Engineer: The surface this minibinder covers is mostly helical, a stretch of hydrophobic side chains with polar and charged groups among them. It belongs to a bacterial DNA-binding protein.

The target sequence is MSETTERSYYLVEPMYFEKLLRTHFMLTQSTLLFEHLLSHSDRPMFLSARKVCEVLGMDRHQLEQCRKKRMIRARAVNGQMLYAAYELIALTEHFYRRKLRKTLSRIPQFTVR

The starting binder is MSFTEKLKAAAKGNDEATEEVAKMLPPEQGKLFKKAAKMAKEKGPGDPEVAALLIELRAQLIPLL

Structure prediction before any mutation:
Amino acid sequence: MSETTERSYYLVEPMYFEKLLRTHFMLTQSTLLFEHLLSHSDRPMFLSARKVCEVLGMDRHQLEQCRKKRMIRARAVNGQMLYAAYELIALTEHFYRRKLRKTLSRIPQFTVR
Amino acid sequence: MSFTEKLKAAAKGNDEATEEVAKMLPPEQGKLFKKAAKMAKEKGPGDPEVAALLIELRAQLIPLL
């Protein structure tokens, strides 16, 4: 008598999967939109450290850690740290790819008996 | 119209395109997108505050993955 090896299917909830695909699509499209907006500007746009913290939802310590880890560069002008918008998009792209990789690694594989 | 063209139209102040895009987002992110589109209409799509709002939108979407 031979023993049959079975592997379970783990299905994501349809609403969760749809939300994931929609969120991923919107992030991809926002990158394309941002590239379009940059092409209509003749110089880099800068944000203050305060504005960066506000739009990224991080505190000053978290931003400083990103800078110390060379994940983003800053320019000191008159005692203020300024950040180029392009550098911020690149930073969010890094966070996006990391989060997506983690999320996809948690989705169960399909198997066929 | 391609979805990329809808995003560009929304950035130029097209209210129908703006609503279509916002419907695909969770309520809070849809409101933020509408704010960005309004700013683009009032100040132009190349205004730095429009870029800042789009960066904020991205930052709010990433945790939802």
């Amino acid at each position: 008598m031979s023993e049959t090896t079975e592997r379970s299917y783990y299905l994501v909830e349809p609403m969760y999967f749809e939300k994931l695909l929609r969120t991923h699509f919107m992030l991809t499209q926002s990158t394309l939109l941002f590239e379009h907006l940059l092409s209509h500007s003749d110089r880099p746009m800068f944000l203050s450290a305060r504005k960066v913290c506000e739009v990224l939802g991080m505190d000053r310590h978290q931003l400083e850690q990103c800078r110390k880890k060379r994940m983003i560069r800053a320019r000191a002008v008159n005692g203020q740290m300024l950040y180029a918008a392009y550098e911020l998009i690149a930073l969010t792209e890094h966070f996006y790819r990391r989060k997506l990789r983690k999320t996809l690694s948690r989705i169960p594989q399909f198997t066929v008996r | 119209m391609s979805f990329t063209e809808k995003l560009k139209a929304a950035a130029k102040g097209n209210d129908e395109a703006t609503e279509e895009v916002a419907k695909m987002l969770p309520p809070e992110q849809g409101k933020l997108f509408k704010k960005a589109a309004k700013m683009a209409k009032e100040k132009g799509p190349g205004d730095p505050e429009v870029a800042a709002l789009l960066i904020e939108l991205r930052a709010q979407l990433i945790p939802l993955l």

Analyst: The binder meets it mainly through its fourth helix, with help from its first. Every structure and outcome we discuss is computed, and none is measured.

Engineer: The first step gives the binder threonine in place of Lys8 and histidine in place of Arg58. Is that an upgrade for binding?

Analyst: No, it's a large predicted downgrade. Lys8 has no steady target contact, but Arg58, on the fourth helix, forms a salt bridge with target Glu93 and hydrogen-bonds to target Ser30, Thr31, Thr92 and the Leu27 backbone. Histidine, shorter and mostly neutral, probably cannot sustain that network, though the variant has no reliable placement to inspect.

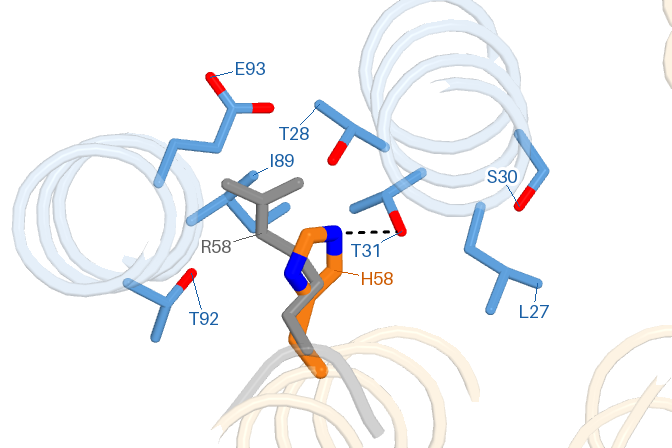
Histidine in place of binder Arg58 near target Ser30, Thr31 and Glu93, with the old side chain gray, the new one orange and target residues blue. Dashes in these pictures mark polar contacts in a single prediction; some don't hold up in repeat predictions, and the text doesn't count them.

Engineer: Would glutamate in place of Asp47 and proline in place of Arg58 make the starting design bind weaker or stronger?

Analyst: Much weaker, the prediction says, and the bound arrangement is uncertain. The binder's loop residue Asp47 only grazes target Met45. Proline is the likelier culprit, since it removes arginine's polar groups and tends to break helices.

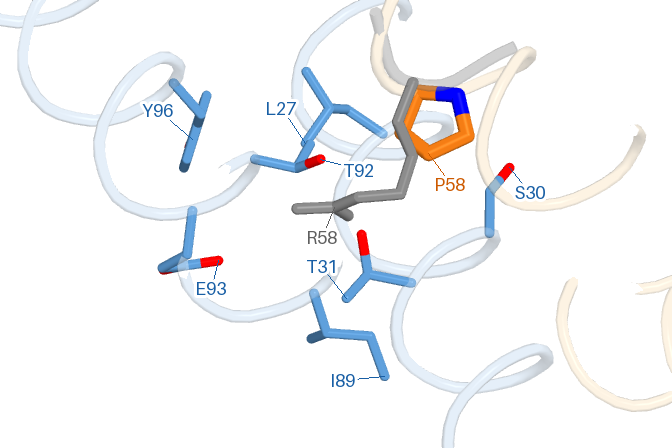
Proline in place of binder Arg58, near target Thr31, Thr92 and Glu93.

Engineer: Does the binder gain or lose affinity with leucine in place of Arg58 and histidine in place of Leu61?

Analyst: It loses a great deal of predicted affinity, and no dependable complex emerges. Leucine cannot supply arginine's side-chain hydrogen bonds, while histidine brings polarity where Leu61 rests against target Thr23 and Leu27. Either could hurt.

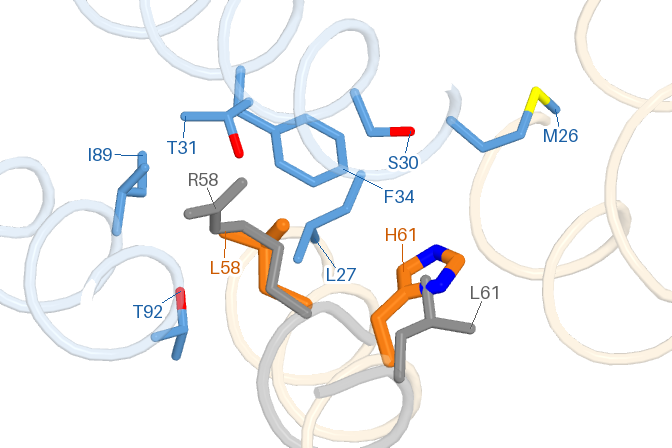
Leucine in place of binder Arg58 and histidine in place of Leu61, near target Met26, Leu27 and Thr92.

Engineer: Would leucine in place of Pro45 and lysine in place of Arg58 disrupt binding?

Analyst: Yes, predicted binding is weaker, so the start remains the working design. Binder loop position 45 touches target Leu37 either way. Lysine keeps the bonds to target Thr31, Thr92 and Glu93 but loses those to Ser30 and the Leu27 backbone. That suggests a positive charge does only part of the job of arginine's broad, branched tip.

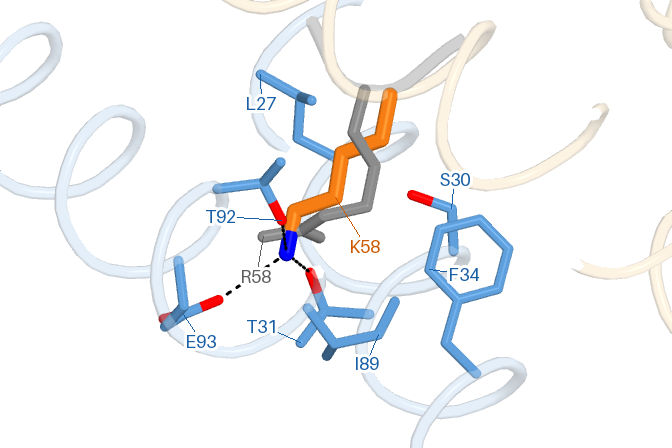
Lysine in place of binder Arg58, near target Ser30, Thr31, Thr92 and Glu93.

Engineer: Is glutamate in place of Pro48, with lysine in place of Pro63, an upgrade?

Analyst: Yes, it's a predicted upgrade, and becomes the working design. Glu48 keeps proline's contact with target Met45, adds Phe46 and hydrogen-bonds to its backbone. Lys63 makes a backbone hydrogen bond to target Lys99, which Pro63 only brushes. Removing prolines may also let the ends of the fourth helix settle, but neither mutation can take sole credit.

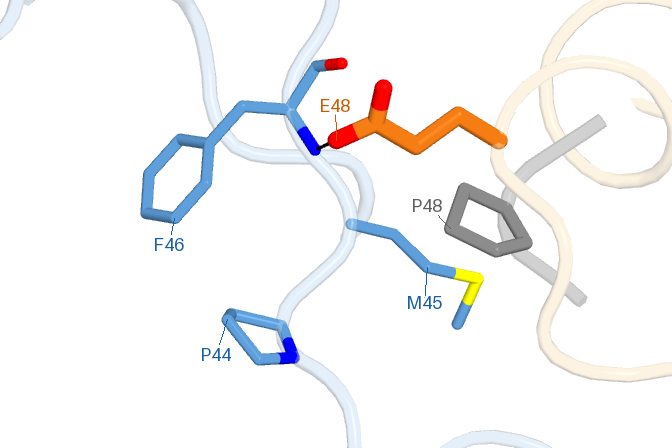
Glutamate in place of binder Pro48, beside target Met45 and Phe46.

Engineer: From there, would proline in place of Glu48 and leucine in place of Glu56 bind weaker or stronger?

Analyst: Probably neither. The predictions are roughly equal, and the working design stays. Proline gives up the hydrogen bond to target Phe46, while Leu56 lies against target Val55 as glutamate does. Either that bond matters little or leucine's hydrophobic contact compensates.

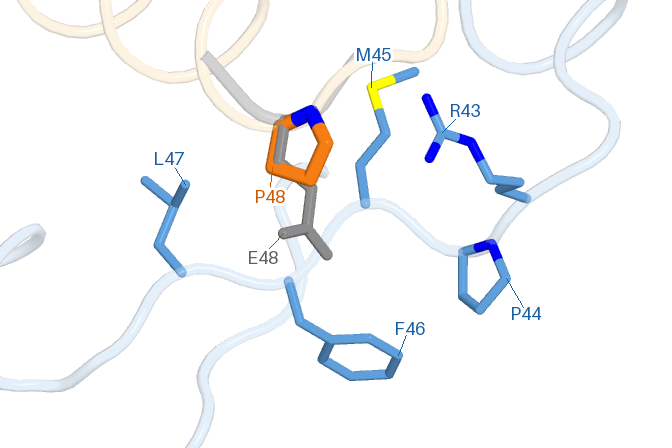
Proline in place of binder Glu48, near target Arg43, Phe46 and Leu47.

Engineer: Explain whether tyrosine in place of Ala52 and tyrosine in place of Leu64 gain or lose affinity.

Analyst: Predicted affinity drops steeply, with no trustworthy placement. Binder Ala52 sits against target Leu47 and Lys51, where a ring may not fit. Leu64 has no steady partner, so the contacts say little about its part.

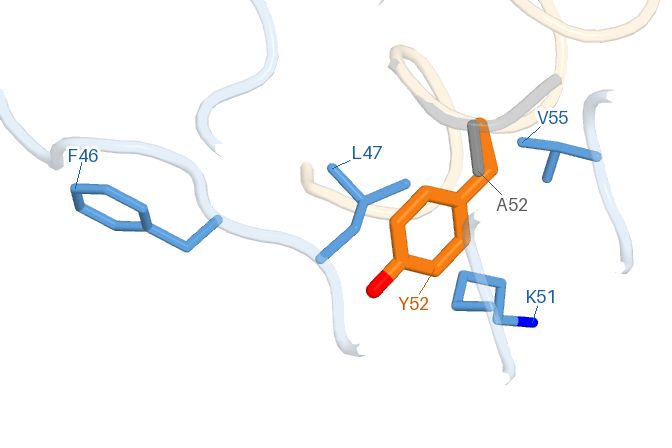
Tyrosine in place of binder Ala52, near target Leu47 and Lys51.

Engineer: Would glutamine in place of Ile55 and valine in place of Leu65 disrupt binding?

Analyst: Yes, severely in the prediction, which leaves the complex unresolved. Binder Ile55 nestles against target Phe34, Ala85 and Leu88, a nonpolar patch that probably suits an amide poorly. The terminal Leu65 touches target residues including Thr23, Leu27 and Tyr96, and valine may fall short of them.

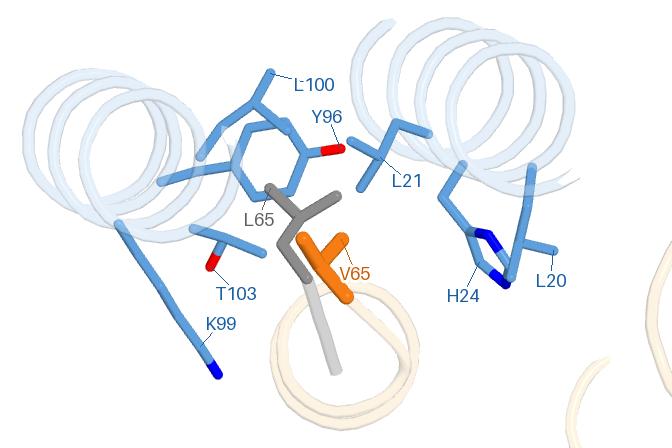
Valine in place of binder Leu65, near target Tyr96, Lys99 and Leu100.

Engineer: Is phenylalanine in place of Ala52, with tryptophan in place of Leu54, an upgrade?

Analyst: No, it's a large predicted downgrade. Phe52 keeps target Leu47 but loses Lys51, while Trp54 keeps target Phe34 and adds Leu37. Elsewhere, binder Phe3 leaves target Gln29, and binder Glu48 loses its hydrogen bond to target Phe46. The added bulk seems to shift the whole binder.

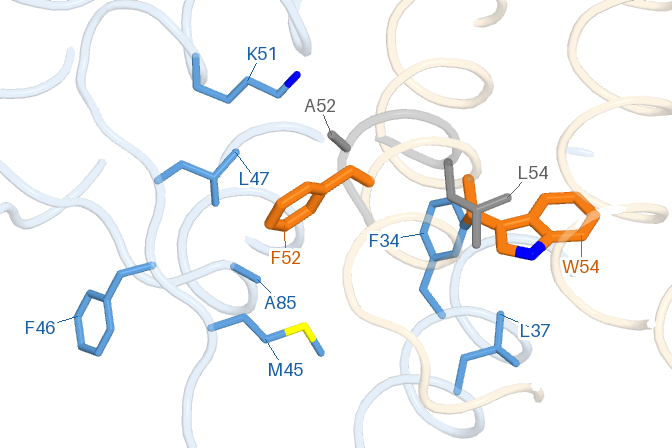
Phenylalanine in place of binder Ala52 and tryptophan in place of Leu54, near target Phe34, Leu37 and Leu47.

Engineer: Would phenylalanine in place of both Ile55 and Arg58 bind weaker or stronger?

Analyst: Far weaker is the expectation, and the binder cannot be placed with confidence. A ring at 58 cannot replace the bonds to target Ser30, Thr31, Thr92 and Glu93. The ring at 55 stays hydrophobic but may be too wide.

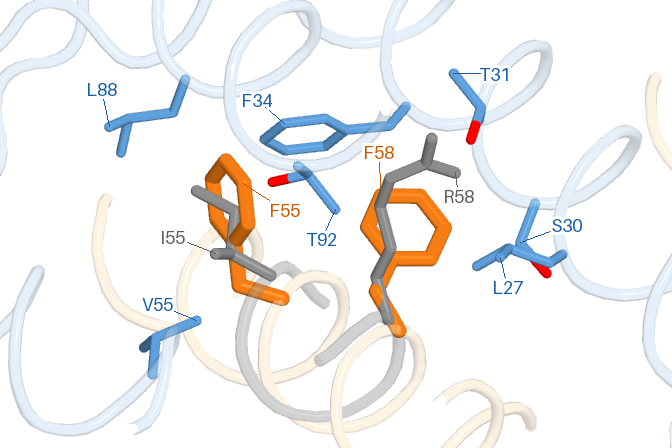
Phenylalanine in place of binder Ile55 and Arg58, near target Phe34, Leu88 and Thr92.

Engineer: Is affinity gained or lost with serine in place of Phe3 and alanine in place of Arg58?

Analyst: Much of the predicted affinity is lost, leaving no credible pose. Phe3, on the binder's first helix, covers target Phe25, Met26 and Gln29. Shrinking it and the arginine together probably loosens both contacting helices.

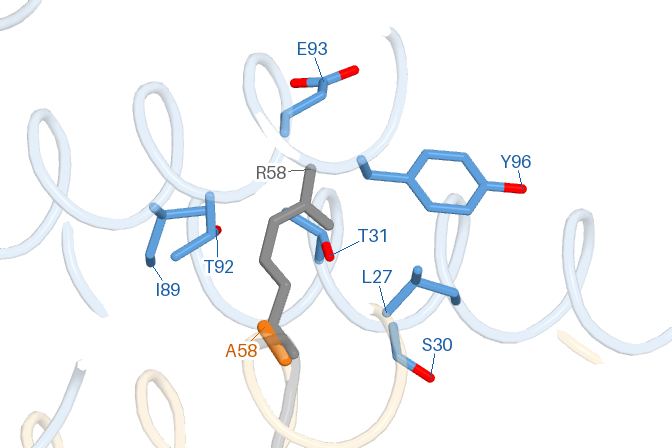
Alanine in place of binder Arg58, near target Ser30, Thr92 and Glu93.

Engineer: Would methionine in place of Val21 and tyrosine in place of Ile62 disrupt binding?

Analyst: Yes, modelled binding is badly disrupted, and the new contacts are uncertain. Binder Val21 only skims target Met26, whereas Ile62 fits among target Leu27, Thr92, Phe95, Tyr96 and Lys99. Crowding by tyrosine is a plausible cause.

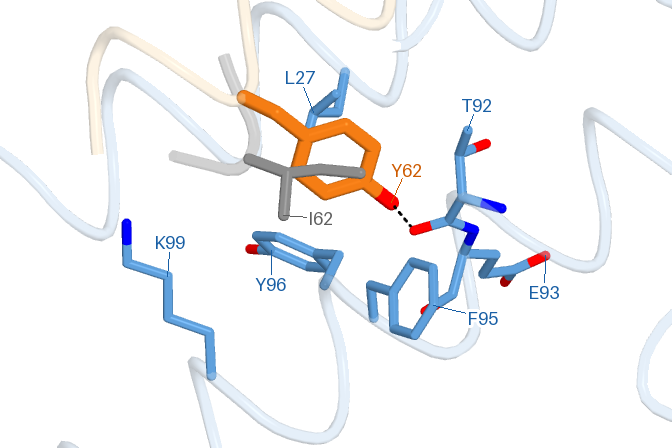
Tyrosine in place of binder Ile62, near target Leu27, Phe95 and Tyr96.

Engineer: Is isoleucine in place of both Lys8 and Ala36 an upgrade?

Analyst: Yes, a predicted upgrade, and both join the working design. Ile8 leans on target His36, as lysine does by this stage, and binder Ile36, on the third helix, has no steady target contact before or after. Binder Thr4 gains target Leu32, while binder Ile55 loses target Phe34. These contacts don't clearly explain the gain.

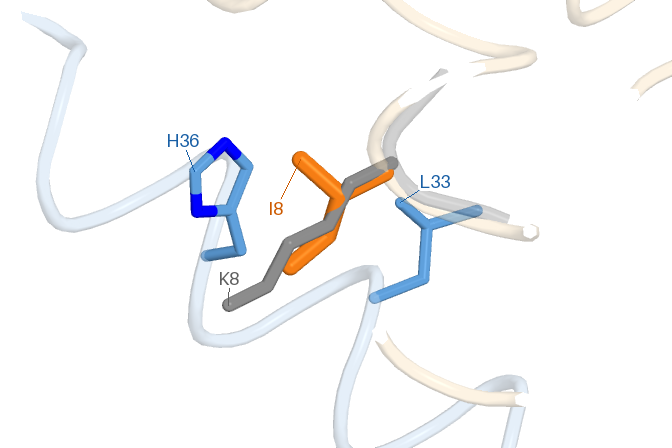
Isoleucine in place of binder Lys8, beside target Leu33 and His36.

Engineer: Would histidine in place of Ile8 and valine in place of Ala59 bind weaker or stronger?

Analyst: Far weaker, by the prediction. His8 still touches target His36 and Val59 still touches target Leu56, but packing against target Leu20, Ser30 and Leu32 is lost elsewhere. Valine, bulkier and less suited to helices, may unsettle the fit, though histidine could share the blame.

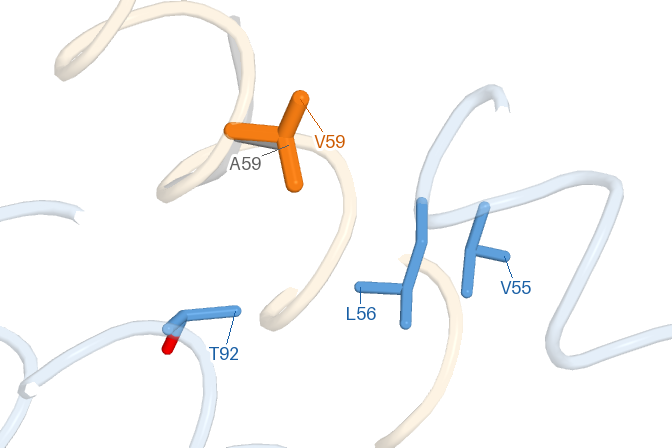
Valine in place of binder Ala59, near target Val55, Leu56 and Thr92.

Engineer: Explain whether aspartate in place of both Lys12 and Leu64 gains or loses affinity.

Analyst: It gains a lot of predicted affinity and becomes the working design. Lys12 hardly reaches target His36, whereas Asp12 sits against it and forms a hydrogen bond. Asp64 keeps leucine's backbone hydrogen bond to target Lys19, and its negative charge may suit that lysine. Binder Arg58 also gains a hydrogen bond to the backbone of target Ile89. The two mutations' contributions can't be separated.

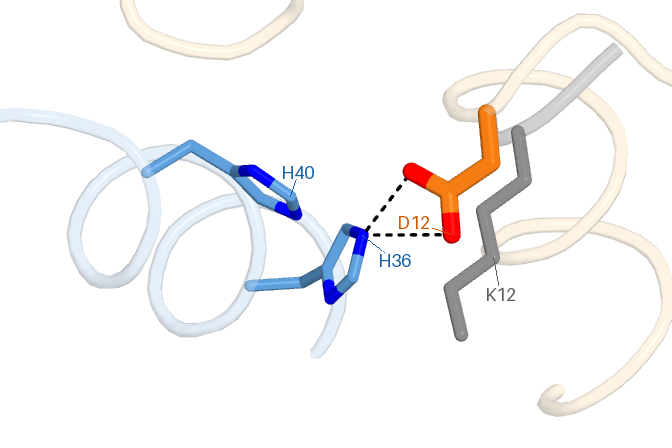
Aspartate in place of binder Lys12, beside target His36 and His40.

Engineer: Would leucine in place of Glu48 and tryptophan in place of Ile55 disrupt binding?

Analyst: Yes, predicted binding falls sharply, with no convincing arrangement. Leucine's side chain cannot hydrogen-bond to target Phe46, but the earlier step with proline tolerates losing that bond. Suspicion falls more on tryptophan, probably too large for the space beside target Ala85 and Leu88.

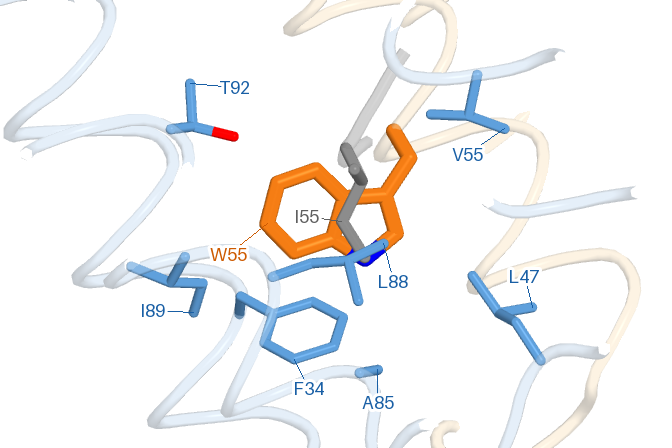
Tryptophan in place of binder Ile55, near target Phe34, Ala85 and Leu88.

Engineer: Is lysine in place of Ile8, with proline in place of Glu48, an upgrade?

Analyst: No, it's a sideways move in the prediction, and isn't kept. Lys8 retains the contact with target His36, and Pro48 holds target Met45 but lets go of Phe46. Binder Asp12 gains a hydrogen bond to target His40, which may offset that. Neither Ile8 nor Glu48 looks essential here.

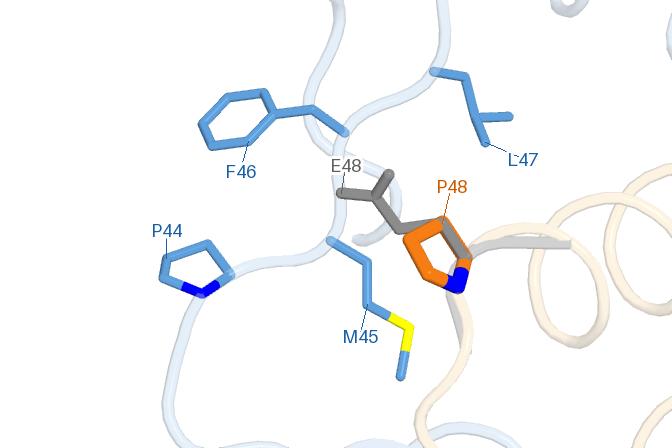
Proline in place of binder Glu48, beside target Met45 and Phe46.

Engineer: Which design comes out best overall?

Analyst: The one carrying Ile8, Asp12, Ile36, Glu48, Lys63 and Asp64. It is predicted to bind far better than the start, with a confidently modelled interface.

Its sequence is MSFTEKLIAAADGNDEATEEVAKMLPPEQGKLFKKIAKMAKEKGPGDEEVAALLIELRAQLIKDL

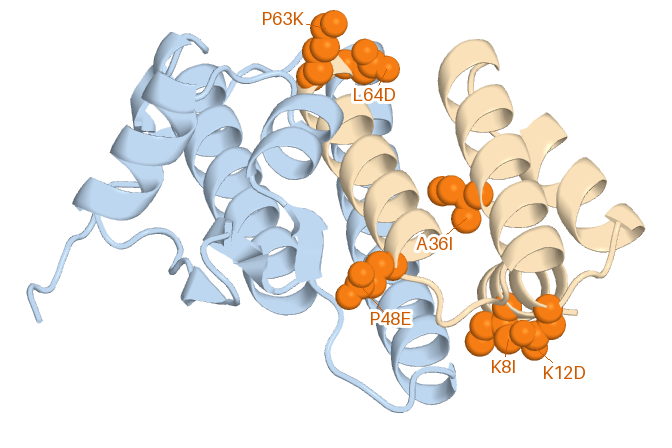
The final complex, with the target pale blue, the binder pale orange and side chains that differ from the start as orange spheres.

Engineer: So what does this target want from a binder?

Analyst: Mutations come in pairs throughout, so single-position preferences are inferences. The predictions favor arginine at binder position 58, bonding to target Ser30, Thr31, Thr92 and Glu93. Every variant without it fares worse, the lysine one least so. Around it they favor medium-sized aliphatic side chains at binder positions 54, 55, 61, 62 and 65, and alanine at 52 and 59, facing target Leu47 and Leu56.

Toward the edges, they favor keeping binder Phe3 against target Phe25 and Met26, and placing aspartates at 12 and 64, near target His36 and Lys19. Binder position 8 accepts lysine or isoleucine, and 48 accepts proline or glutamate. What they disfavor is losing the arginine, putting polar groups on the hydrophobic patches, or crowding the fourth helix's contact face with aromatic rings.